# Side-chain substitutions in a minibinder against TsaE

## The sequences and the site

The target is the tRNA threonylcarbamoyladenosine biosynthesis protein TsaE from Oomycota, possibly a single domain of it: MEQLGARVAGQCRRGDVIFLKGDLGCGKTCFARGFIRERTQNAAMQVTSPTYLLVNTYEQSESTCIYHVDLYRLESVGEQDMAALGLVDAFTNGLSLVEWSERLDEASVPSERLDVQITYDDDDDSVRYVSLHPFGPRWTSESAH

The starting design is a minibinder of 71 residues: QRLTPEEFLNRMLGGFPIRTDANGREYPAPDEEQRRAYSSNPGEYIRLYLIDADEETGILTFRVRRVPVNQ

Here is the predicted structure of the unmutated complex.
């Protein structure tokens, strides 16, 4: 998962939002680790799920901050919560990895995003199934802007 | 202009070299330099076998296998 996260990170730019979906312990945080290590150019970066902090921030030099978000402990995230957590700015100006995005109210879900779903193989621990779901012109067309 | 599934695949994974398994099936996989740069476990790499590409939704689905380097 780390290697895939790093590859996807190379295709991202300011304002990109990545939803990380899948079974508990399937590799979402491993994907996020590879992604963040690639973008920060730090192969030793420690990355854990921001469970009780809700949002961890990682700085790239002078450019876009990376936001690692875990919404597990919130039952729902509406417009007021988005503002209070700084996610309006993060989704606009940052580079965001969102675990437990199902907590977002429909109006708070970005129309332009990449959903990454990771599931176990029941019989083989060395295997995962990964889906890449592009949403909106940013991901589905040759060029946006 | 909407990307075809093949164009989206190349955009997301085109930096990985294409390899061929013993059955002639092609898959993208990181090279040695990419594995060292991208992984806390350089003794292993991933193989991504494309198993579905939905032309209506653009969804790509992969079977991802963790493999020791010397296989």
């Amino acid at each position: 998962m780390e290697q895939l996260g790093a590859r996807v990170a190379g295709q991202c730019r300011r304002g990109d939002v990545i939803f990380l979906k899948g079974d508990l312990g399937c590799g979402k945080t491993c994907f996020a680790r590879g992604f963040i290590r690639e973008r920060t150019q730090n192969a030793a970066m420690q990355v854990t799920s921001p469970t009780y902090l809700l949002v961890n921030t990682y700085e790239q030099s002078e450019s876009t901050c990376i936001y690692h978000v875990d919404l597990y402990r919130l039952e729902s995230v509406g417009e007021q919560d988005m503002a209070a957590l700084g996610l309006v700015d993060a989704f606009t100006n940052g580079l965001s990895l969102v675990e437990w995005s199902e907590r977002l109210d429909e109006a708070s879900v970005p129309s332009e995003r990449l959903d990454v779903q990771i599931t176990y193989d029941d019989d083989d621990d060395s295997v995962r199934y990964v889906s890449l779901h592009p949403f909106g012109p940013r991901w589905t067309s040759e060029s946006a802007h | 202009q909407r990307l075809t599934p093949e164009e989206f695949l190349n955009r997301m994974l085109g930096g990985f070299p294409i390899r061929t398994d013993a059955n002639g099936r092609e898959y993208p996989a990181p090279d040695e330099e990419q594995r060292r740069a991208y992984s806390s476990n350089p003794g292993e790499y991933i193989r991504l076998y494309l198993i579905d590409a939905d032309e209506e939704t653009g969804i790509l689905t992969f079977r991802v296998r963790r493999v020791p380097v010397n296989q």

The site combines the target's N-terminal helix, a strand running from Val127 to Pro134, and the C-terminal residues beyond that strand. The binder's fourth strand pairs with the target strand through backbone hydrogen bonds. Its first two helices, its third strand and the loop carrying Ser40 gather around the target helix, while its N-terminus lies along target residues Thr140 to Glu142.

All structures here are computed, and each change in binding reflects a prediction about the modelled interface rather than a measurement. Every variant is made from the incumbent, the best design up to that point, and is compared with it.

## The Ser40 loop and the first helix

With glycine in place of Ser40, in the loop after the second helix, the binder is predicted to bind much more weakly. The serine hydrogen-bonds to the target's Glu2 through both backbone and side chain, whereas the variant has no reliable bound structure. Glycine removes the hydroxyl and loosens the backbone, which may undo an anchor at the start of the target helix. The starting design remains the incumbent.

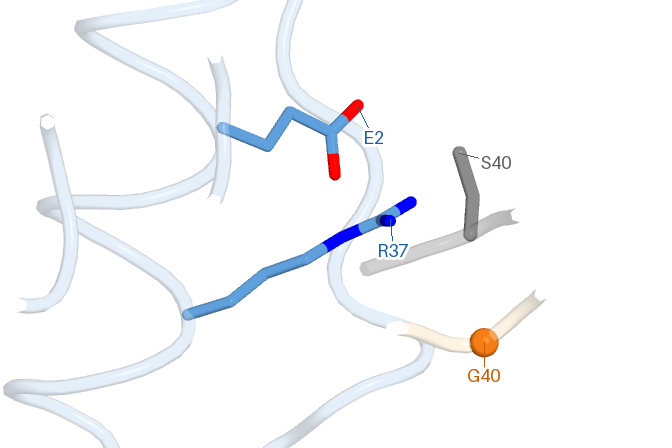
Glycine in place of Ser40 near target Glu2 and Arg37, with the old side chain in gray, the new in orange and target residues in blue. Here and below, any dashes link polar atoms that lie close in one sampled model; the discussion ignores those that don't recur across predictions.

The next variant has leucine in place of Phe8, in the first helix, and tyrosine in place of Gly14, in the loop that follows. It too is predicted to bind far more weakly. Phe8 rests against the target's Leu132 and Pro134, and Gly14 only grazes target Arg7. The variant cannot be placed on the target with confidence. A smaller hydrophobic group at position 8 or a bulky ring in the loop could each be responsible, and neither is kept.

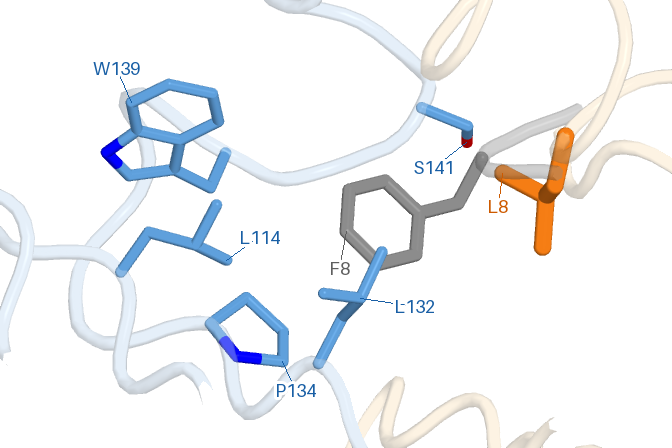
Leucine in place of Phe8, with target Leu114, Leu132, Pro134, Trp139 and Ser141.

## The paired strands and nearby loops

Threonine in place of Asp31, in a loop, together with threonine in place of Ile59, in the fourth strand, gives a design predicted to bind more tightly. Position 31 has no lasting contact with the target in either form, and Thr59 lies against the target's His133 as the isoleucine does. Threonine keeps the branching that suits a strand while offering a more polar neighbour to histidine. The contacts do not explain the gain, however, since the binder's Phe8 leaves target Leu132 and its Tyr38 and Ser39 leave target Gln3. Neither substitution can be credited alone, and both enter the incumbent.

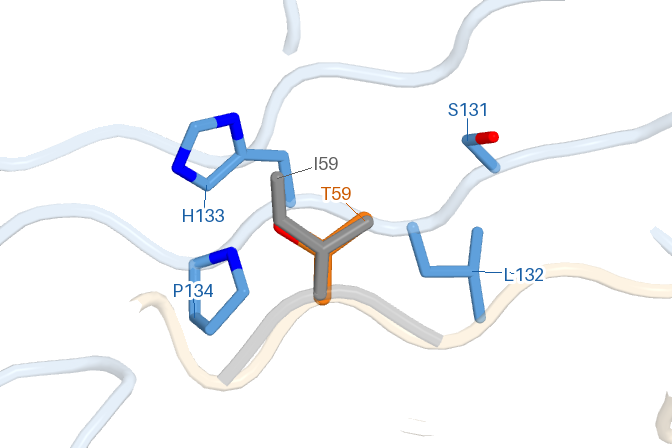
Threonine in place of Ile59, with target Ser131, Leu132, His133 and Pro134.

Further along the same strand, tyrosine in place of Arg63 is predicted to weaken binding. The arginine lies across the target's Val127 and Tyr129 and hydrogen-bonds to the latter. Tyrosine preserves the packing without that bond, and the binder's Thr61 also loses its bond to target Ser131. A long, flexible chain with a polar tip seems to suit this surface better than a rigid ring, and Arg63 stays.

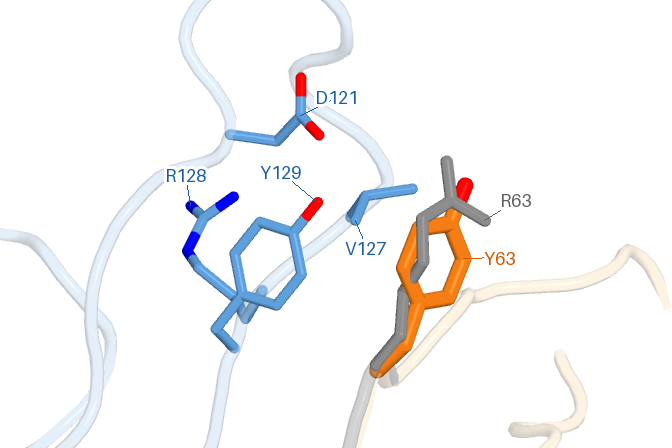
Tyrosine in place of Arg63, with target Asp121, Val127, Arg128 and Tyr129.

A variant carrying phenylalanine in place of Tyr45, in the third strand, and methionine in place of Leu60, in the fourth, is predicted to bind much more weakly. Little changes at either position: residue 45 still brushes target Gln3, and residue 60 keeps its backbone pairing with target Leu132. Elsewhere some contacts form, but the binder's Met12 withdraws from target Val8 and Gln11. The pair may disturb how the binder's helix sits on its own sheet, although the contacts give no firm explanation. Both substitutions are discarded.

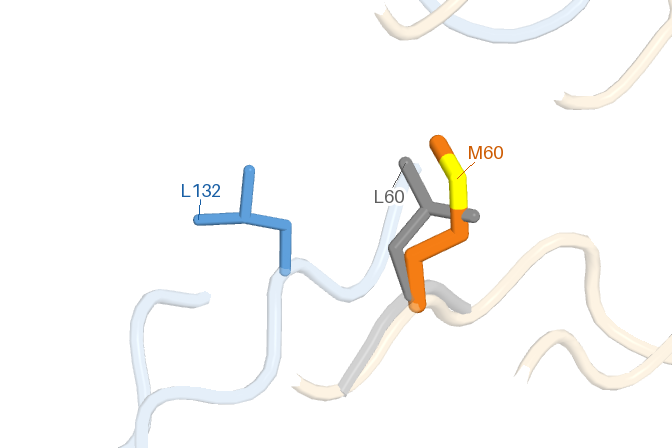
Methionine in place of Leu60, beside target Leu132.

With methionine in place of Val64, also in the fourth strand, predicted binding is essentially unchanged. Valine touches the target's Met1 and Val130 and pairs through its backbone with target Arg128. Methionine gives up Val130 but retains the rest, which suggests that the position tolerates hydrophobic side chains of different shapes. The incumbent keeps its valine.

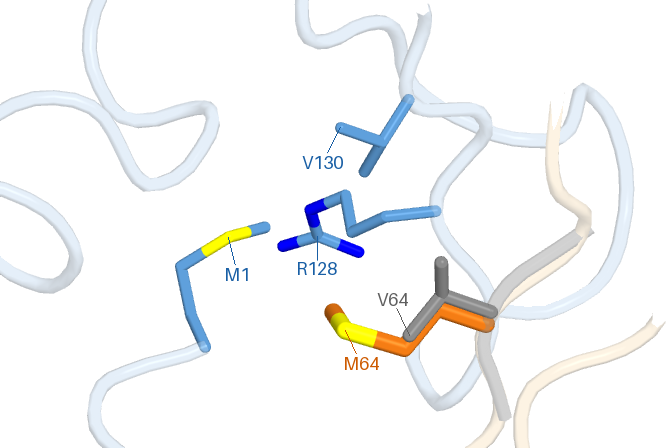
Methionine in place of Val64, with target Met1, Arg128 and Val130.

When glutamate in place of Ser40 is combined with tyrosine in place of Arg65, the design is predicted to bind more weakly. In the incumbent, Ser40 hydrogen-bonds to the target's Glu2 and Arg37. The glutamate makes no persistent contact, while Tyr65, in the fourth strand, lies on target Val127 just as arginine does. An acid is a poor partner for Glu2, and the result agrees with the glycine variant in suggesting a need for serine's small hydroxyl, though the lost charge at position 65 may contribute. The pair is not retained.

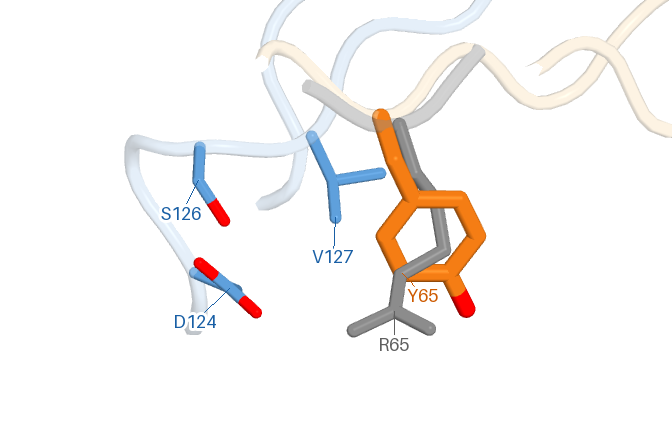
Tyrosine in place of Arg65, with target Asp124, Ser126 and Val127.

At the start of the fourth strand, leucine in place of Gly58 is predicted to tighten binding. Lacking a side chain, the glycine scarcely reaches the target's Leu132 and Pro134. Leucine settles against target Pro134 and Thr140, and the binder's Arg11 gains a hydrogen bond to the backbone of target Trp139. Covering this largely nonpolar patch plausibly outweighs the loss of the bond between binder Thr61 and target Ser131. Leu58 joins the incumbent.

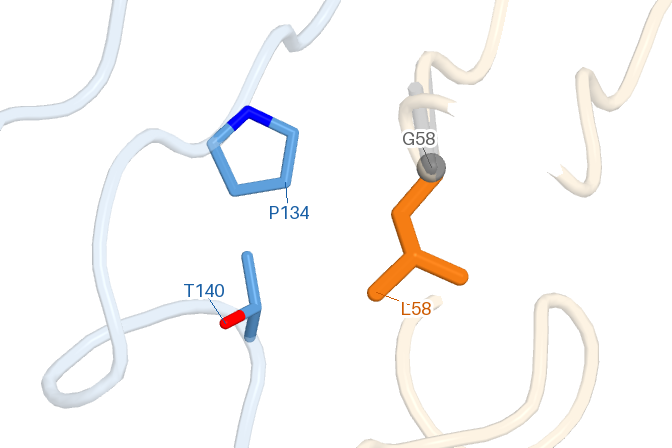
Leucine in place of Gly58, with target Pro134 and Thr140.

Aspartate in place of Gly43, in the loop before the third strand, leaves predicted binding about the same. Neither residue engages the target steadily, so the added charge probably faces solvent. The distant binder residue Arg66 loses a bond to the backbone of target Asp125 with no evident cost. Gly43 is retained.

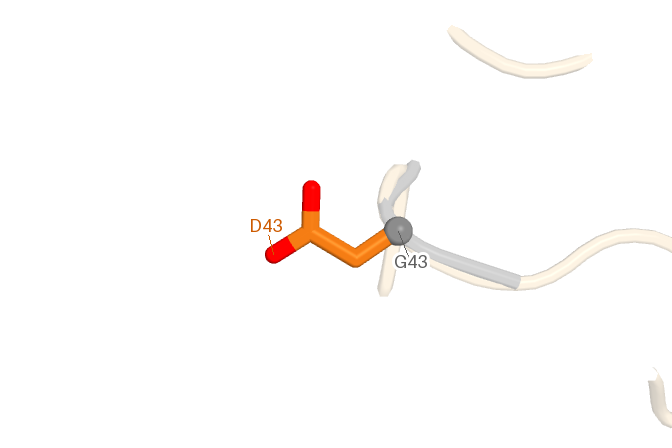
Aspartate in place of Gly43, with no target residue near enough to be drawn.

## Around the target's N-terminal helix

Weaker binding is predicted for the variant with methionine in place of Tyr38, in the second helix, and phenylalanine in place of Arg65. The tyrosine packs against the target's Ala6 and Glu38, but methionine finds no stable partner. Phe65 keeps the contact with target Val127. The surrounding interface shifts, with binder Leu13 and Gly14 moving onto the target helix and Ser40 losing its backbone bond to target Glu2. Loss of the broad tyrosine ring is a reasonable explanation, but it cannot be separated from the second substitution. The incumbent stands.

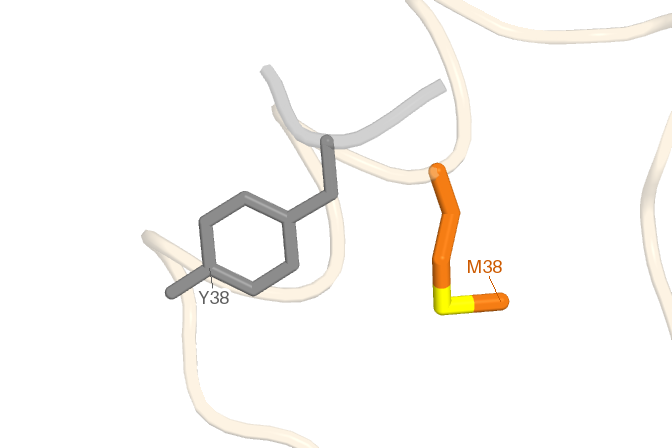
Methionine in place of Tyr38, with the old binder laid onto the new pose and no target residue close enough to be drawn.

With valine in place of Ile46, in the third strand, and aspartate in place of Leu60, the binder is predicted to bind far more weakly. Ile46 packs against target Gln3 and Leu4 and makes a backbone hydrogen bond to Gln3, while Leu60 pairs with target Leu132. No dependable bound arrangement emerges for the variant. Valine shortens a packing side chain, and aspartate puts a charged residue that favors strands poorly into the paired region. Either could be costly, and both are dropped.

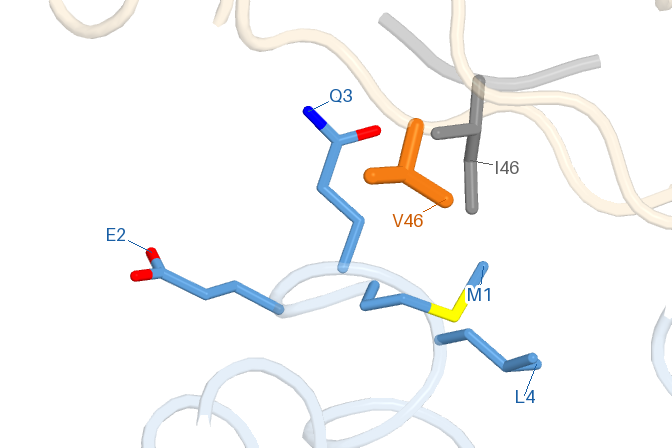
Valine in place of Ile46, with the variant laid onto the earlier design's pose beside target Met1, Glu2, Gln3 and Leu4.

Two loop substitutions, leucine in place of Pro30 and asparagine in place of Thr57, together yield a design predicted to bind more weakly. Leucine makes fuller contact with target Gln3 than proline does, and residue 57 stays against target His133. However, binder Glu44 loses its backbone bond to Gln3, and binder Val64 parts from target Met1. Added packing at one position evidently need not improve the whole, perhaps because the proline helps shape its loop. Neither change is carried forward.

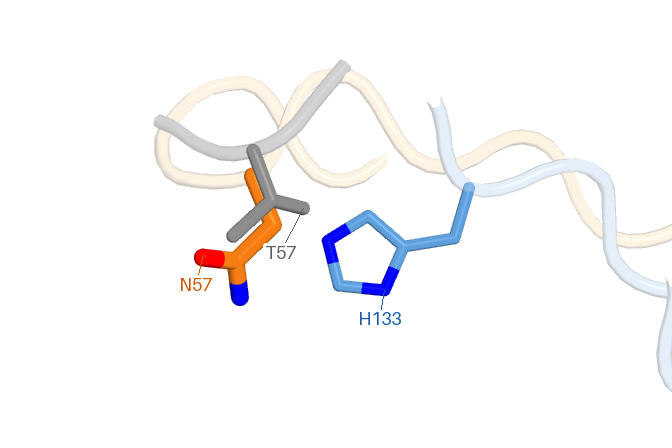
Asparagine in place of Thr57, beside target His133.

Leucine in place of Phe8, this time with phenylalanine in place of Tyr38, is predicted to bind much more weakly. Leu8 only skims target Pro134, where the aromatic ring packs, and Phe38 leaves target Ala6 and Glu38 for Gln3. The first helix rearranges as well: binder Arg11 loses its bond to target Trp139, and binder Met12 loses its hold on target Arg7 and Val8 while reaching Leu114. Both variants containing Leu8 fare very poorly, as would be expected if the ring helps seat this helix, but neither tests it alone. Phe8 and Tyr38 remain.

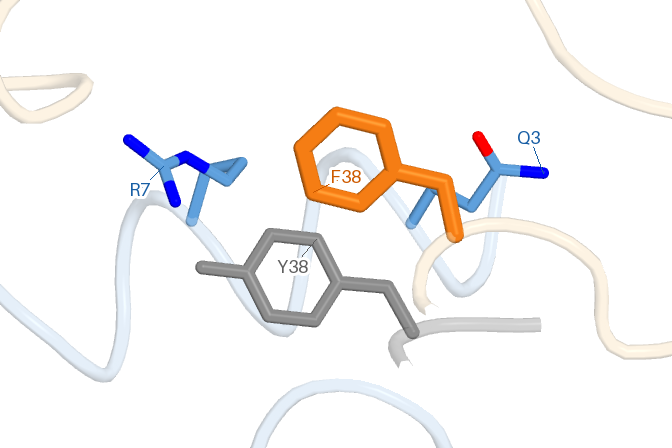
Phenylalanine in place of Tyr38 near target Gln3 and Arg7, with the old binder laid onto the new pose.

## Position 13 of the first helix

With tyrosine in place of Leu13, predicted binding is far weaker. The leucine makes only glancing contact with the target's Leu4 and Arg7. Tyrosine packs against both, while binder Val64 loses target Met1. The closer contact brings no benefit, possibly because the larger ring crowds its neighbours, and the substitution is rejected.

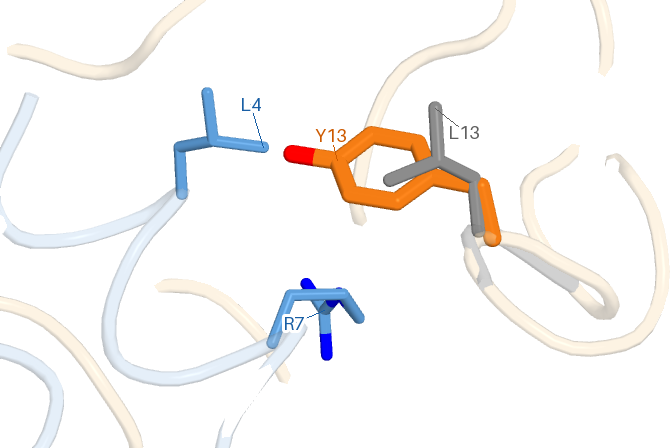
Tyrosine in place of Leu13, with target Leu4 and Arg7.

Lysine in place of Leu13 is likewise predicted to bind much more weakly. It has no consistent contact with the target, and its positive charge is ill suited to the vicinity of Leu4 and Arg7. The binder also loses the backbone bonds from Met12 to target Arg7 and from Ser40 to target Glu2, along with the packing of Tyr38 on target Glu38. The incumbent is unchanged.

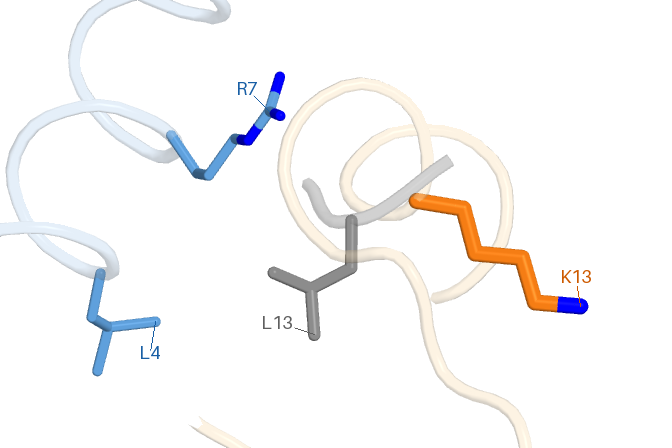
Lysine in place of Leu13, with target Leu4 and Arg7.

Alanine in place of Leu13 gives weaker predicted binding, though the drop is smaller. Alanine just reaches target Arg7, and the helix appears to shift, with binder Arg11 taking over the backbone bond to Arg7 from Met12. Since larger, charged and smaller residues all do worse, leucine probably supplies the right hydrophobic volume to position the helix, despite its slight direct contact. It is kept.

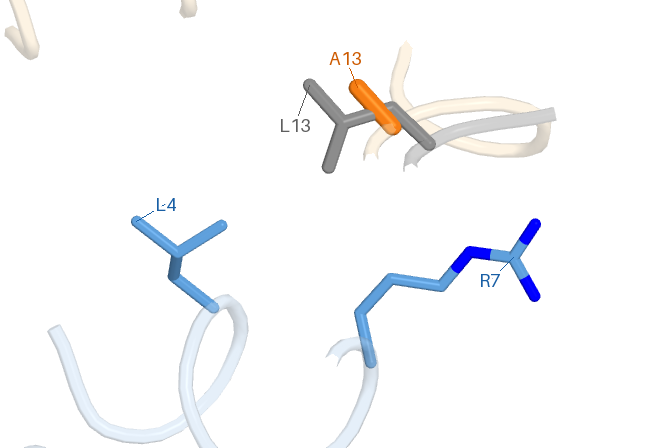
Alanine in place of Leu13, with target Leu4 and Arg7.

## The second and fourth strands

With glycine in place of Arg63, the design is predicted to bind more weakly. The packing on target Val127 and Tyr129 and the hydrogen bond to Tyr129 give way to faint contact with target Arg128 and Tyr129. Glycine is also a poor strand former. Both replacements tried here lose the hydrogen bond, suggesting that arginine's polar tip matters as well as its packing. Arg63 again stays.

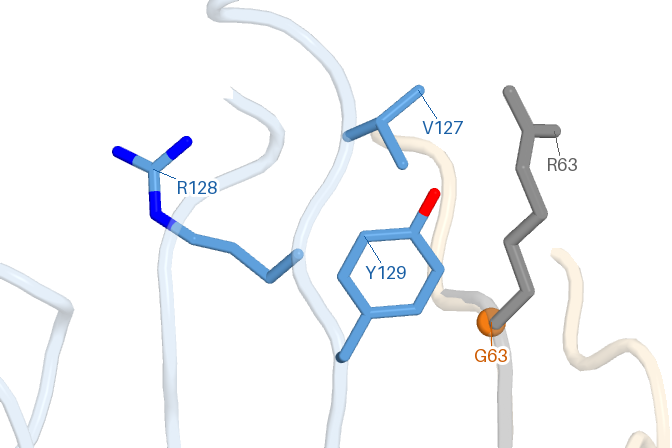
Glycine in place of Arg63, with target Val127, Arg128 and Tyr129.

Glutamine in place of Pro28, in the second strand, produces a variant predicted to bind more tightly. Neither residue is in sustained contact with the target, and binder Ser40 even loses its bond to target Arg37, so the contacts do not account for the result. Glutamine restores the backbone amide hydrogen that proline lacks and may let the strand form more regularly. This variant becomes the incumbent.

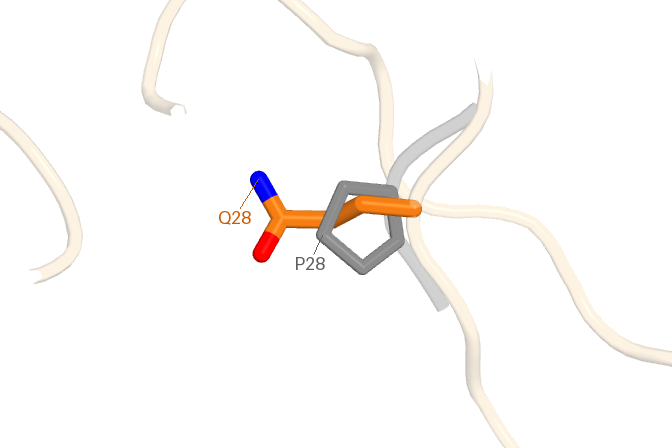
Glutamine in place of Pro28, with no target residue within drawing distance.

At the end of the fourth strand, glutamine in place of Arg66 makes no appreciable difference to predicted binding. Arginine forms a salt bridge with target Asp125 and a hydrogen bond to its backbone. Glutamine loses both but keeps the backbone pairing with target Ser126. These peripheral side-chain interactions, probably exposed to water, appear to add little. The incumbent retains Arg66.

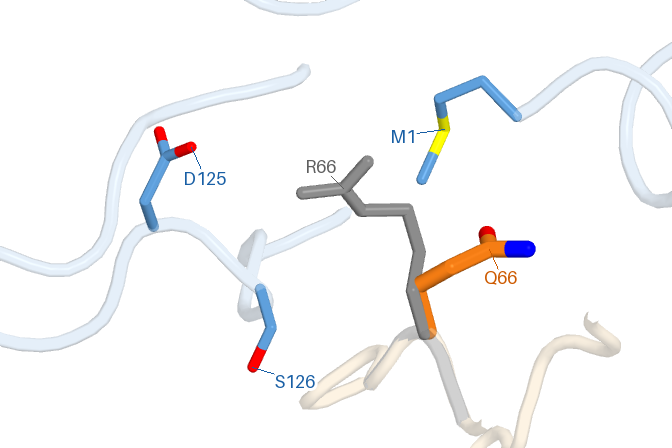
Glutamine in place of Arg66, with target Met1, Asp125 and Ser126.

## The resulting interface

The best design overall carries glutamine in place of Pro28, threonine in place of Asp31, leucine in place of Gly58 and threonine in place of Ile59. Its interface is modelled with confidence, and it is predicted to bind much more tightly than the starting design.

Its sequence is: QRLTPEEFLNRMLGGFPIRTDANGREYQAPTEEQRRAYSSNPGEYIRLYLIDADEETLTLTFRVRRVPVNQ

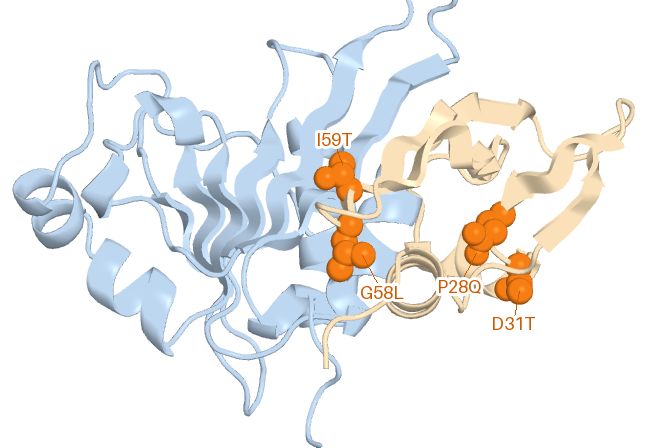
The whole final complex, with the target in pale blue, the binder in pale orange and the side chains that differ from the start as orange spheres.

The predictions favor a binder that pairs a strand with target residues Ser126 to Leu132, through the backbones of its positions 60, 62, 64 and 66. Along that strand they favor leucine at 58 to cover target Pro134 and Thr140, and arginine at 63 to lie across target Val127 and Tyr129. Position 64 accepts valine or methionine, and the salt bridge from position 66 appears dispensable. Threonines at 31 and 59 are supported only as a pair, while glutamine at 28 is preferred to proline without contacting the target.

Against the target helix, the predictions favor serine at binder position 40 to bond with target Glu2, and leucine at 13 near target Leu4 and Arg7. Binder Leu3, Arg11, Met12 and Phe62 also carry the modelled interface, although they are untested. The case for keeping the aromatic Phe8 and Tyr38, the hydrophobic Ile46 and Leu60, and the charged Arg65 rests on combined substitutions and is less certain.

The clearest things to avoid are glycine at 40, tyrosine or glycine at 63, and a bulky, charged or very small side chain at 13. Added contact alone is a poor guide: the predictions reward it where a side chain fills open nonpolar surface, as at position 58, and leaves the main anchors in place.